# Reshaping an antibody interface against a ThuA-like domain

The surface this antibody Fv covers on its target, a ThuA-like domain-containing protein, is a patchwork of loops, strands and helices, rich in both acidic and basic side chains.

Target: MHSATDTFYEWPDYGQMIGAYFDGHPWHQDVRIRVEDKNHPATNRLPDSLTISDEIYQFRDWSRDRVHVLLSLDPASVDLTKDGVHRTDKDFANAWTRTYGSGRIFYTALGHDAAVWRDTRFQQHLLGGIKWAMGVQ

Starting antibody: VH: EVQLVESGGGLVKPGGSLKLSCAASGFTFSDYVMSWVRQTPEKRLEWVAMIYQEEGLTYYPDSVKGRFTISRDNAKNTLYLQMSSLRSEDTAMYYCARGGKLTTFAYWGQGTLVTVSA VL: DIQMTQSPASQSASLGESVTITCLASQTVSVFLAWYQQKPGKSPQLLIYAADNLEDGVPSRFSGSGSGTKFSFKISSLQAEDFVSYYCQQVYQKPRTFGGGTKLEIK

Co-folded model of the target and the binder:
């Protein structure tokens, strides 16, 4: 049942498909984001590090070992002691890929502030990720 | 229990080739990023190859790029390192490693020795 | 590439003493610094990740600290099994480079 067309939203459980469950957004501020893979279509036009203002998500039941991380938070750019921070490993990914069945999954947690959608860096990130998931790149 | 067992090391002349294997057990191999790390006779550690869960998603430092190829067979739970154009500076103990927290190496095999000597 | 300068290269100490090992990065690595222990004839073993987080099962006498470019690793109340080698590694960017190592020897 898994194909290139399965890389977009399908019922059933979304958390099992993307490999993570939402666990709050502790930070809504300027943060520094690290680009972990400069060769992926979703990130190959981004600088190695970028500052963005957005709602920054935290996830439970997520592990770096089980996904291909594209973007991650630099934890030095935030207050890790803030109420609502639950992860103790300092590992806060913002975008990743994985295989689910025979399908490609591209997930990005960025884009909660309207201004981010006007940011050409985010537009390139999103378009590159979608094209990759569809098998175009 | 996570286990990684390397094999295929040996003595080889400069310019030669060698293929290392790493048999994995105790975890779902296809879910994990895998790496090769080597330790020289001077005890220096060097990360030399990485492969993501999908074939073809790889990384190599400049010291081995173009000479080493990492691959995996997820059906056989096996990681490989094909080494070619070997040089004396490639002499090392080669370890198979599974990625861990924050891209550290939490699980290592016992290593297999590669000696490149005329 | 980020160079990791680890010091000292070797150190002698007695049982029950405390020791500190330092790693300096050639540029910031934020908190993405790991410490490994290596016993003779064995592969390295992860002790600390994210500068100060102990890996599960690691005794509390091991600790780490630092951020940016300067990091410290401390062993309090040295045990006989602690007189082995230690390595730092930055995992901030590829290639993920290691320090040169520190051999700890019993006096």
């Amino acid at each position: 049942m898994h194909s290139a067309t399965d890389t977009f939203y399908e019922w059933p459980d979304y958390g099992q498909m993307i490999g993570a469950y939402f666990d709050g957004h502790p930070w809504h501020q300027d943060v520094r984001i690290r680009v972990e893979d400069k060769n992926h279509p979703a990130t190959n036009r981004l600088p190695d590090s970028l500052t963005i203002s957005d709602e920054i998500y935290q996830f439970r039941d997520w592990s770096r070992d089980r996904v291909h991380v594209l973007l991650s938070l630099d934890p030095a750019s935030v207050d890790l002691t803030k109420d609502g921070v639950h992860r103790t490993d300092k590992d806060f990914a913002n975008a990743w890929t994985r295989t689910y069945g025979s399908g490609r999954i591209f997930y990005t947690a960025l884009g909660h502030d309207a201004a981010v959608w006007r940011d050409t860096r985010f537009q390139q990130h999103l378009l590159g990720g979608i094209k990759w998931a569809m098998g175009v790149q | 229990e996570v286990q990684l067992v390397e094999s295929g090391g040996g003595l080889v002349k400069p310019g030669g080739s060698l293929k290392l294997s790493c048999a994995a057990s105790g975890f779902t191999f296809s879910d994990y990023v895998m790496s090769w790390v080597r330790q020289t006779p001077e005890k220096r550690l060097e990360w030399v190859a990485m492969i993501y869960q999908e074939e073809g998603l790889t990384y190599y430092p400049d010291s081995v790029k173009g000479r080493f190829t990492i691959s995996r067979d997820n059906a056989k739970n096996t990681l490989y390192l094909q080494m070619s154009s070997l040089r004396s500076e490639d002499t090392a103990m080669y370890y198979c490693a599974r990625g861990g927290k924050l891209t550290t190496f939490a699980y290592w095999g016992q290593g297999t020795l590669v000696t490149v000597s005329a | 590439d980020i160079q990791m300068t680890q010091s000292p290269a070797s150190q002698s100490a007695s049982l029950g003493e405390s020791v500190t090992i330092t790693c300096l990065a050639s540029q910031t690595v934020s908190v993405f610094l790991a410490w490994y222990q290596q016993k003779p004839g064995k592969s390295p073993q992860l002790l600390i990740y994210a500068a100060d987080n102990l890996e599960d099962g690691v005794p509390s006498r091991f600790s780490g600290s630092g951020s940016g470019t300067k990091f410290s690793f401390k062993i309090s109340s040295l045990q006989a099994e602690d007189f082995v080698s230690y390595y730092c590694q930055q995992v901030y960017q590829k290639p993920r480079t290691f320090g040169g190592g520190t051999k700890l020897e019993i006096k």

Every structure and binding outcome here comes from computation, and nothing has been measured. Numbering runs sequentially along each chain and follows no antibody scheme. Each design mutates the baseline, the best antibody so far.

## Design 1

Heavy-chain Y32→F/Y52→F removes the hydroxyls from rings resting on target D65 and H68, while light-chain V31→W enlarges a residue grazing target P75 and K90. The model suggests that affinity ends up far lower. No reliable complex emerges, so contacts cannot identify the cause.

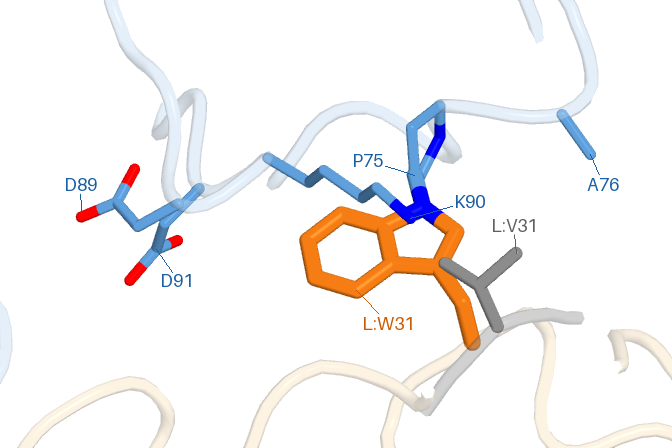
Light-chain V31→W near target P75 and K90, with the old side chain gray, the new one orange and target residues blue. Dashes in these pictures mark polar contacts in a single prediction; the text goes by what most predictions agree on, which may be fewer bonds.

## Design 2

Heavy-chain Y52→T removes the ring against target H68. Light-chain S30→D/Y92→H alters a hydrogen-bond partner of target D74 and a ring against target R34. This antibody should bind far less avidly than the baseline. Its placement is uncertain, although repulsion between the new aspartate and target D74 is plausible.

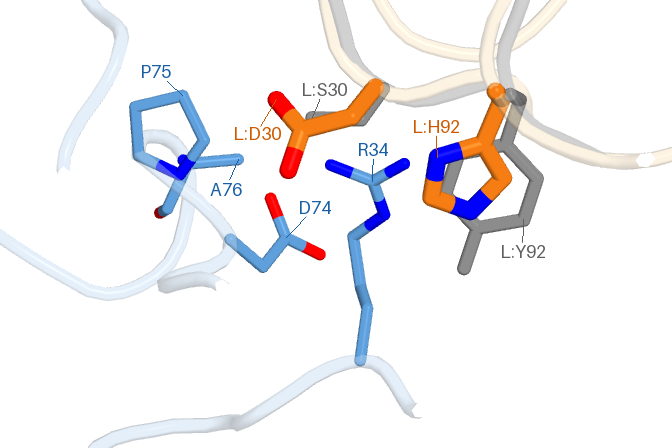
Light-chain S30→D/Y92→H, overlaid on the baseline pose, near target R34 and D74.

## Design 3

Heavy-chain Y32→I changes the residue against target D65. Light-chain S30→N/D52→N changes the hydrogen-bond partner of target D74 and the salt-bridge partner of target K90. These mutations greatly weaken predicted binding. Without a dependable structure, losing the charge opposite the lysine is only a candidate explanation.

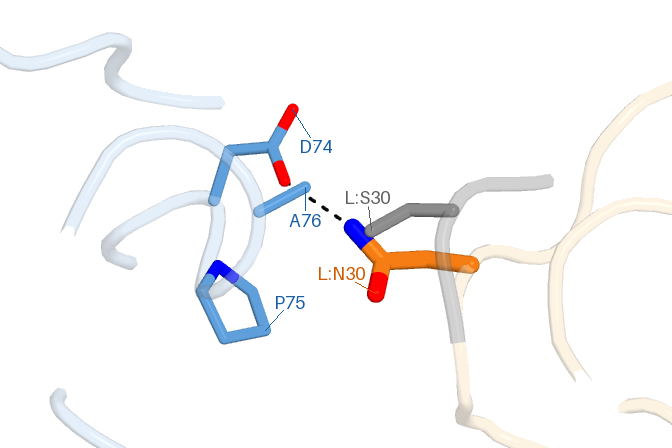
Light-chain S30→N beside target D74, P75 and A76.

## Design 4

Heavy-chain Q53→S shortens a residue hydrogen-bonded to the target's D65 backbone, and light-chain Y49→N removes a framework ring lying against target D89. The change is predicted to hurt binding badly. The model settles on no clear arrangement, but both shorter side chains may fall short of their partners.

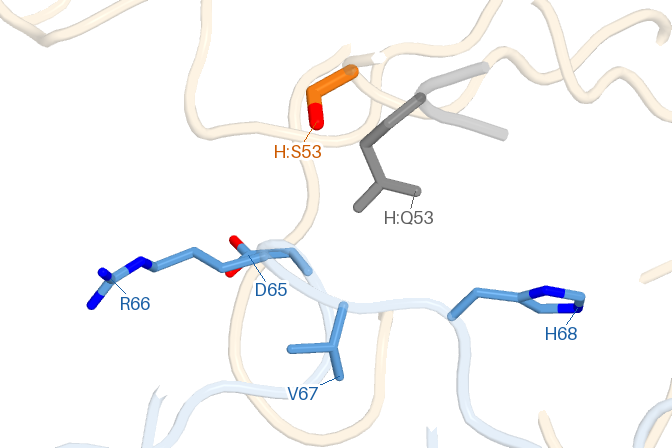
Heavy-chain Q53→S near target D65 and R66.

## Design 5

Heavy-chain Y32→M/V33→H/Y52→F replaces the tyrosines on target D65 and H68, and a valine that only brushes target D65 and V67. The model suggests higher affinity, and this becomes the baseline.

Methionine and phenylalanine preserve the packing. Heavy-chain H33 now presses against target D65 and hydrogen-bonds to the target's V67 backbone. Heavy-chain E54 gains a bond to target T97, while heavy-chain Q53 loses its bond to target D65. Histidine's reach and polar ring may explain the gain, though its effect is not isolated.

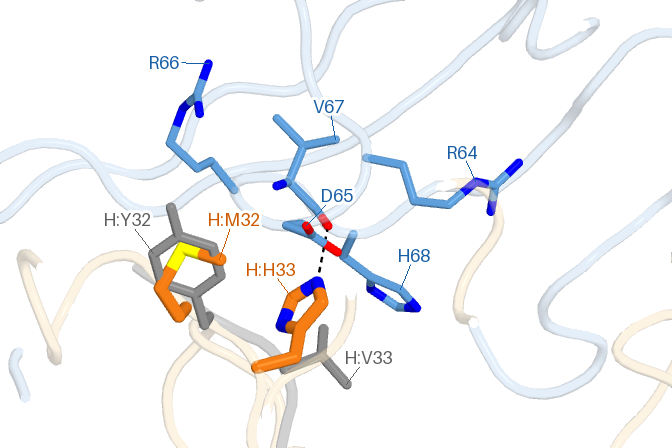
Heavy-chain Y32→M/V33→H along target R64 through H68.

## Design 6

Heavy-chain E54→G removes a side chain contacting target T97 and W132. Light-chain Y92→L/K94→L replaces the ring on target R34 and a lysine grazing target E36. This design should bind less avidly than the baseline.

Light-chain L92 still touches target R34 but loses its backbone hydrogen bond, and heavy-chain L57 leaves target H68. The glycine and light-chain L94 make little contact. A looser hold on the arginine is one possible cause.

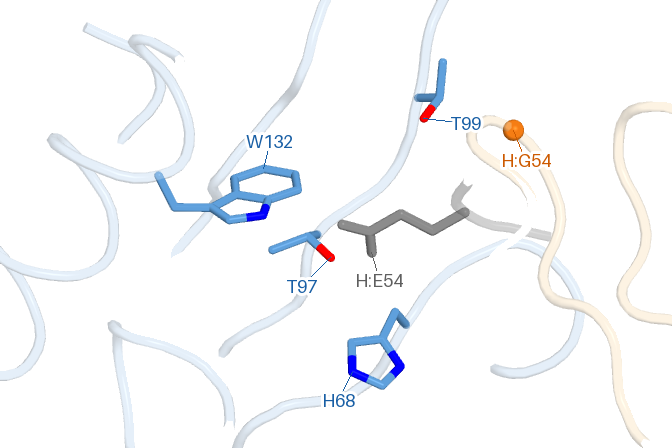
Heavy-chain E54→G near target T97, T99 and W132.

## Design 7

Heavy-chain E55→D/T103→D changes residues that skim target T99 and rest on target R64, respectively. Light-chain Q93→L changes one without a steady contact. Together they strengthen predicted binding and are carried forward.

Heavy-chain D103, in CDR-H3, forms a salt bridge with target R64, while the other two gain no contacts. The bridge probably outweighs repulsion from nearby target E36.

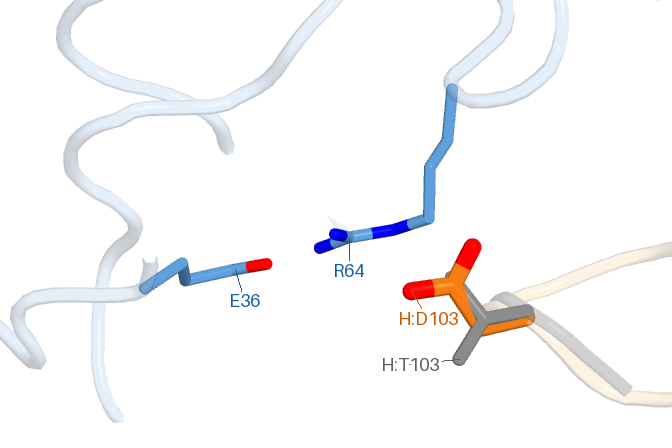
Heavy-chain T103→D with target E36 and R64.

## Design 8

Heavy-chain D31→E/F52→L/D103→Q alters a marginal contact with target D65 and R66, the ring on target H68, and the bridge to target R64. The change is expected to hurt binding.

Heavy-chain E31 gains a salt bridge to target R66, and heavy-chain L52 keeps its packing. Heavy-chain Q103 trades its bridge for a hydrogen bond to target E36, and heavy-chain H33 loses bonds to the target backbone. The gains apparently do not repay these losses.

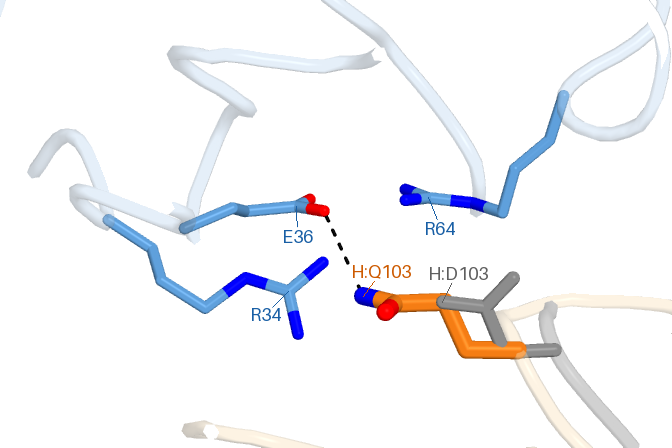
Heavy-chain D103→Q among target R34, E36 and R64.

## Design 9

Heavy-chain E54→Y/D103→E enlarges the residue contacting target T97 and W132 and lengthens the acid facing target R64. Light-chain F32→Q replaces the ring on target R34 and P75. The model suggests much lower affinity.

The salt bridge survives, the glutamine keeps both neighbors, and heavy-chain Y54 lies against target H68 and W132. However, heavy-chain H33 loses its packing on target D65. The bulky tyrosine may displace the heavy-chain loops, or glutamine may substitute poorly for a flat ring.

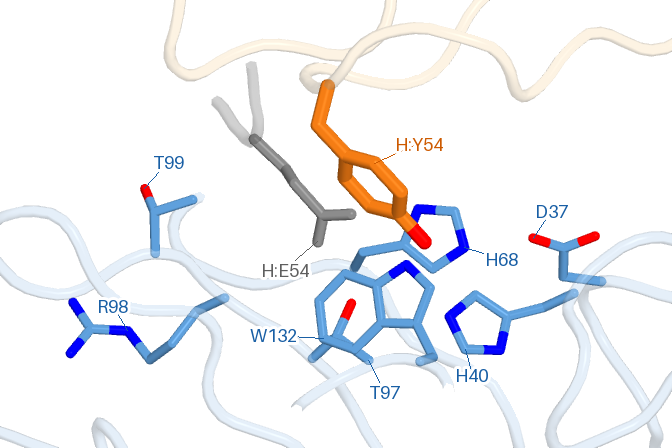
Heavy-chain E54→Y near target H68, T97 and W132.

## Design 10

Heavy-chain E54→G again removes the side chain touching target T97 and W132, while light-chain Y92→W enlarges the ring on target R34. This antibody should bind more avidly, and it becomes the baseline.

Tryptophan retains the packing and backbone hydrogen bond with target R34 and also reaches target D74. Flanking the glycine, heavy-chain Q53 bonds to the target's R66 backbone and heavy-chain D55 to target H68, perhaps because CDR-H2 can relax. Since Design 6 shares this glycine, its setback more likely comes from one or both light-chain leucines.

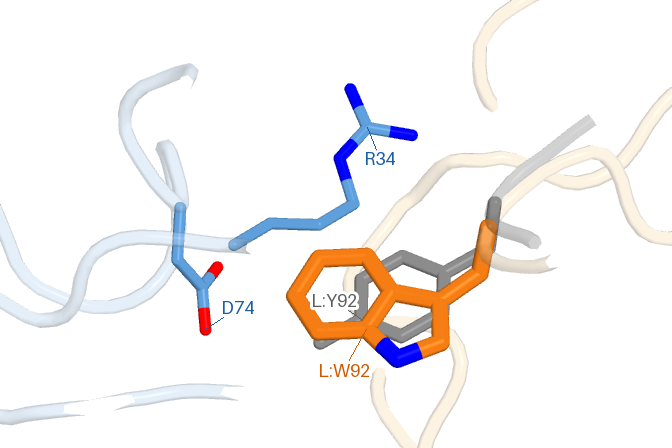
Light-chain Y92→W with target R34 and D74.

## Design 11

Heavy-chain L102→M changes the residue against target D91. Light-chain S30→Y/F32→I replaces the serine bonded to target D74 and the ring on target R34 and P75. These mutations sharply weaken modelled binding.

Methionine adds contact with target K90, and tyrosine lies on target R32 and D74 without the serine's hydrogen bond. Isoleucine keeps target P75 but misses target R34. Extra packing seemingly cannot replace the lost bond and aromatic face.

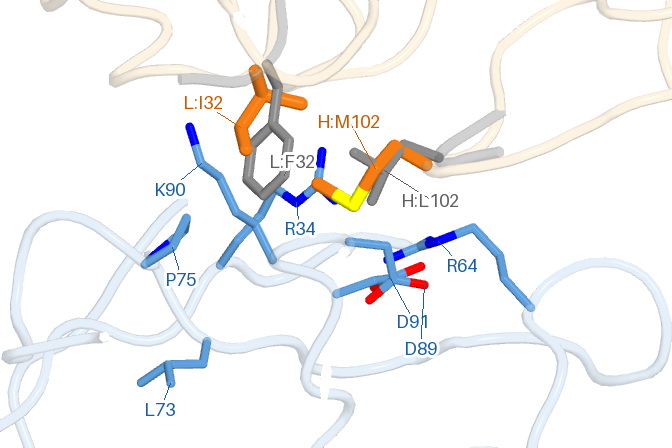
Heavy-chain L102→M and light-chain F32→I near target R34, P75, K90 and D91.

## Design 12

Heavy-chain F52→P/G54→S replaces the ring on target H68 and the glycine skimming target T99. Light-chain A50→S alters a residue holding target K90. The change is predicted to hurt binding severely.

Light-chain S50 adds a bond to the target's D89 backbone, but target H68 loses its contacts with heavy-chain positions 52, 55 and 57. Proline may distort CDR-H2 as well as removing the aromatic surface.

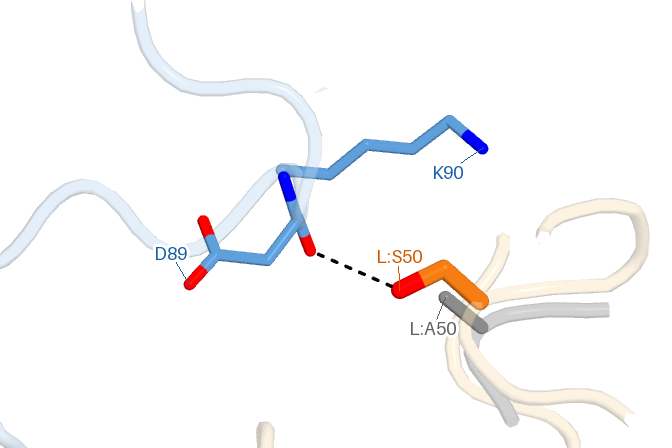
Light-chain A50→S beside target D89 and K90.

## Design 13

Light-chain Y49→V/A50→Y/D52→N alters the packing on target D89 and K90 and the salt bridge to that lysine. The model suggests that affinity falls steeply.

Light-chain Y50 touches both target residues, but light-chain V49 and N52 disengage, and light-chain N53 loses its bonds to target T88 and K90. A large ring probably fits poorly within this polar network, and asparagine cannot supply the missing charge.

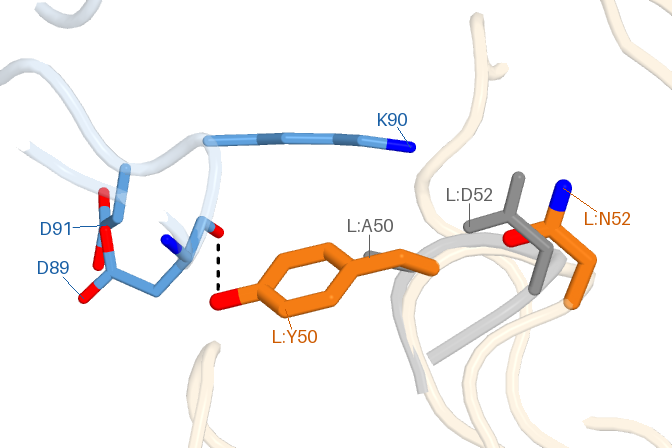
Light-chain A50→Y/D52→N near target D89, K90 and D91.

## Design 14

Heavy-chain D55→Y/G99→Y/L102→R changes residues that bond to target H68, graze target D65 and rest on target D91, respectively. The result should bind less avidly than the baseline.

Neither tyrosine makes substantial contact. Heavy-chain R102 pairs with target D91 but approaches the positive target R64, which loses its bridge to heavy-chain D103. The added charge likely disrupts an existing pair.

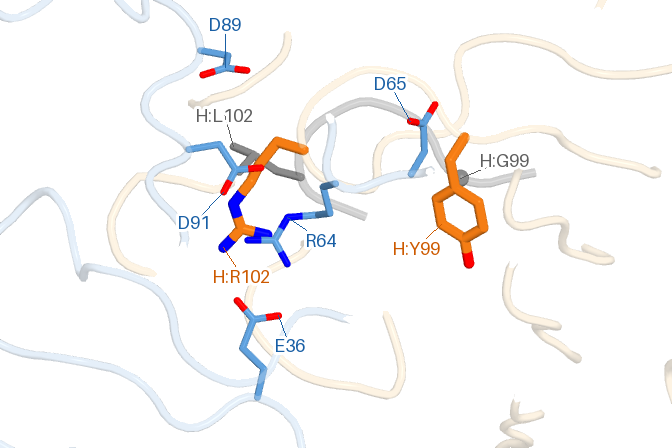
Heavy-chain G99→Y/L102→R near target R64, D65 and D91.

## Design 15

Heavy-chain L102→D replaces the leucine on target D91. Light-chain S30→L/F32→T removes the hydroxyl bonded to target D74 and the ring on target R34 and P75. These mutations greatly weaken predicted binding. No trustworthy pose results, though facing acids and lost light-chain contacts could both contribute.

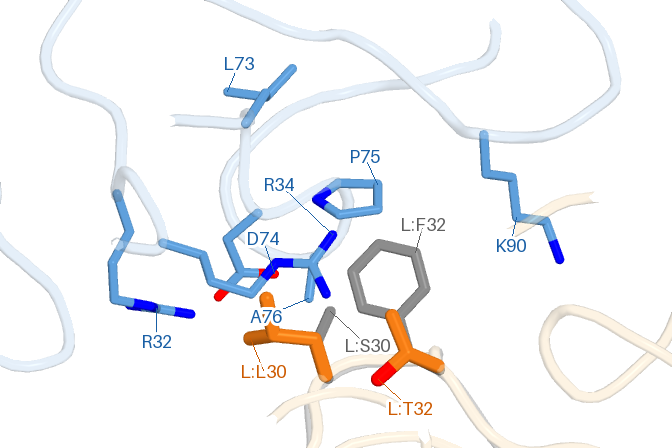
Light-chain S30→L/F32→T, overlaid on the baseline pose, near target R34, D74 and P75.

## What the target asks of a binder

Design 10 is the best overall, with a confidently modelled interface and far better predicted binding than the start. It carries heavy-chain Y32→M/V33→H/Y52→F/E54→G/E55→D/T103→D and light-chain Y92→W/Q93→L.

Final antibody: VH: EVQLVESGGGLVKPGGSLKLSCAASGFTFSDMHMSWVRQTPEKRLEWVAMIFQGDGLTYYPDSVKGRFTISRDNAKNTLYLQMSSLRSEDTAMYYCARGGKLDTFAYWGQGTLVTVSA VL: DIQMTQSPASQSASLGESVTITCLASQTVSVFLAWYQQKPGKSPQLLIYAADNLEDGVPSRFSGSGSGTKFSFKISSLQAEDFVSYYCQQVWLKPRTFGGGTKLEIK

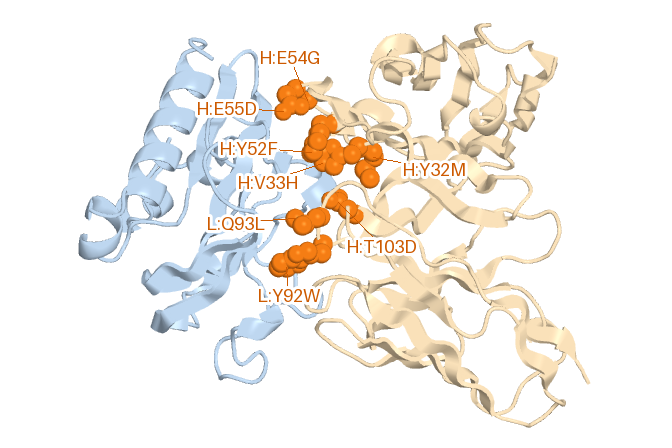
The final complex, with the target pale blue, the antibody pale orange and mutated side chains as orange spheres.

Because the mutations come in groups, individual preferences remain inferences. On the heavy chain, the predictions favor histidine at 33 to bond with the target backbone around D65, and aspartate at 103 opposite target R64. Around target H68, they favor heavy-chain phenylalanine at 52, aspartate at 55 and leucine at 57, with a flexible glycine at 54.

On the light chain, they favor aromatic rings at 32 and 92 against target R34, and a small hydroxyl at 30 for target D74. The target's K90 loop suits light-chain tyrosine at 49, a small residue at 50, an acid at 52 and an amide at 53.

The predictions disfavor combinations that put proline at heavy-chain 52, a bulky ring at heavy-chain 54 or light-chain 50, or either charge in place of heavy-chain L102. They give little reward for new contacts that cost the hold on target R34, R64, H68 or K90.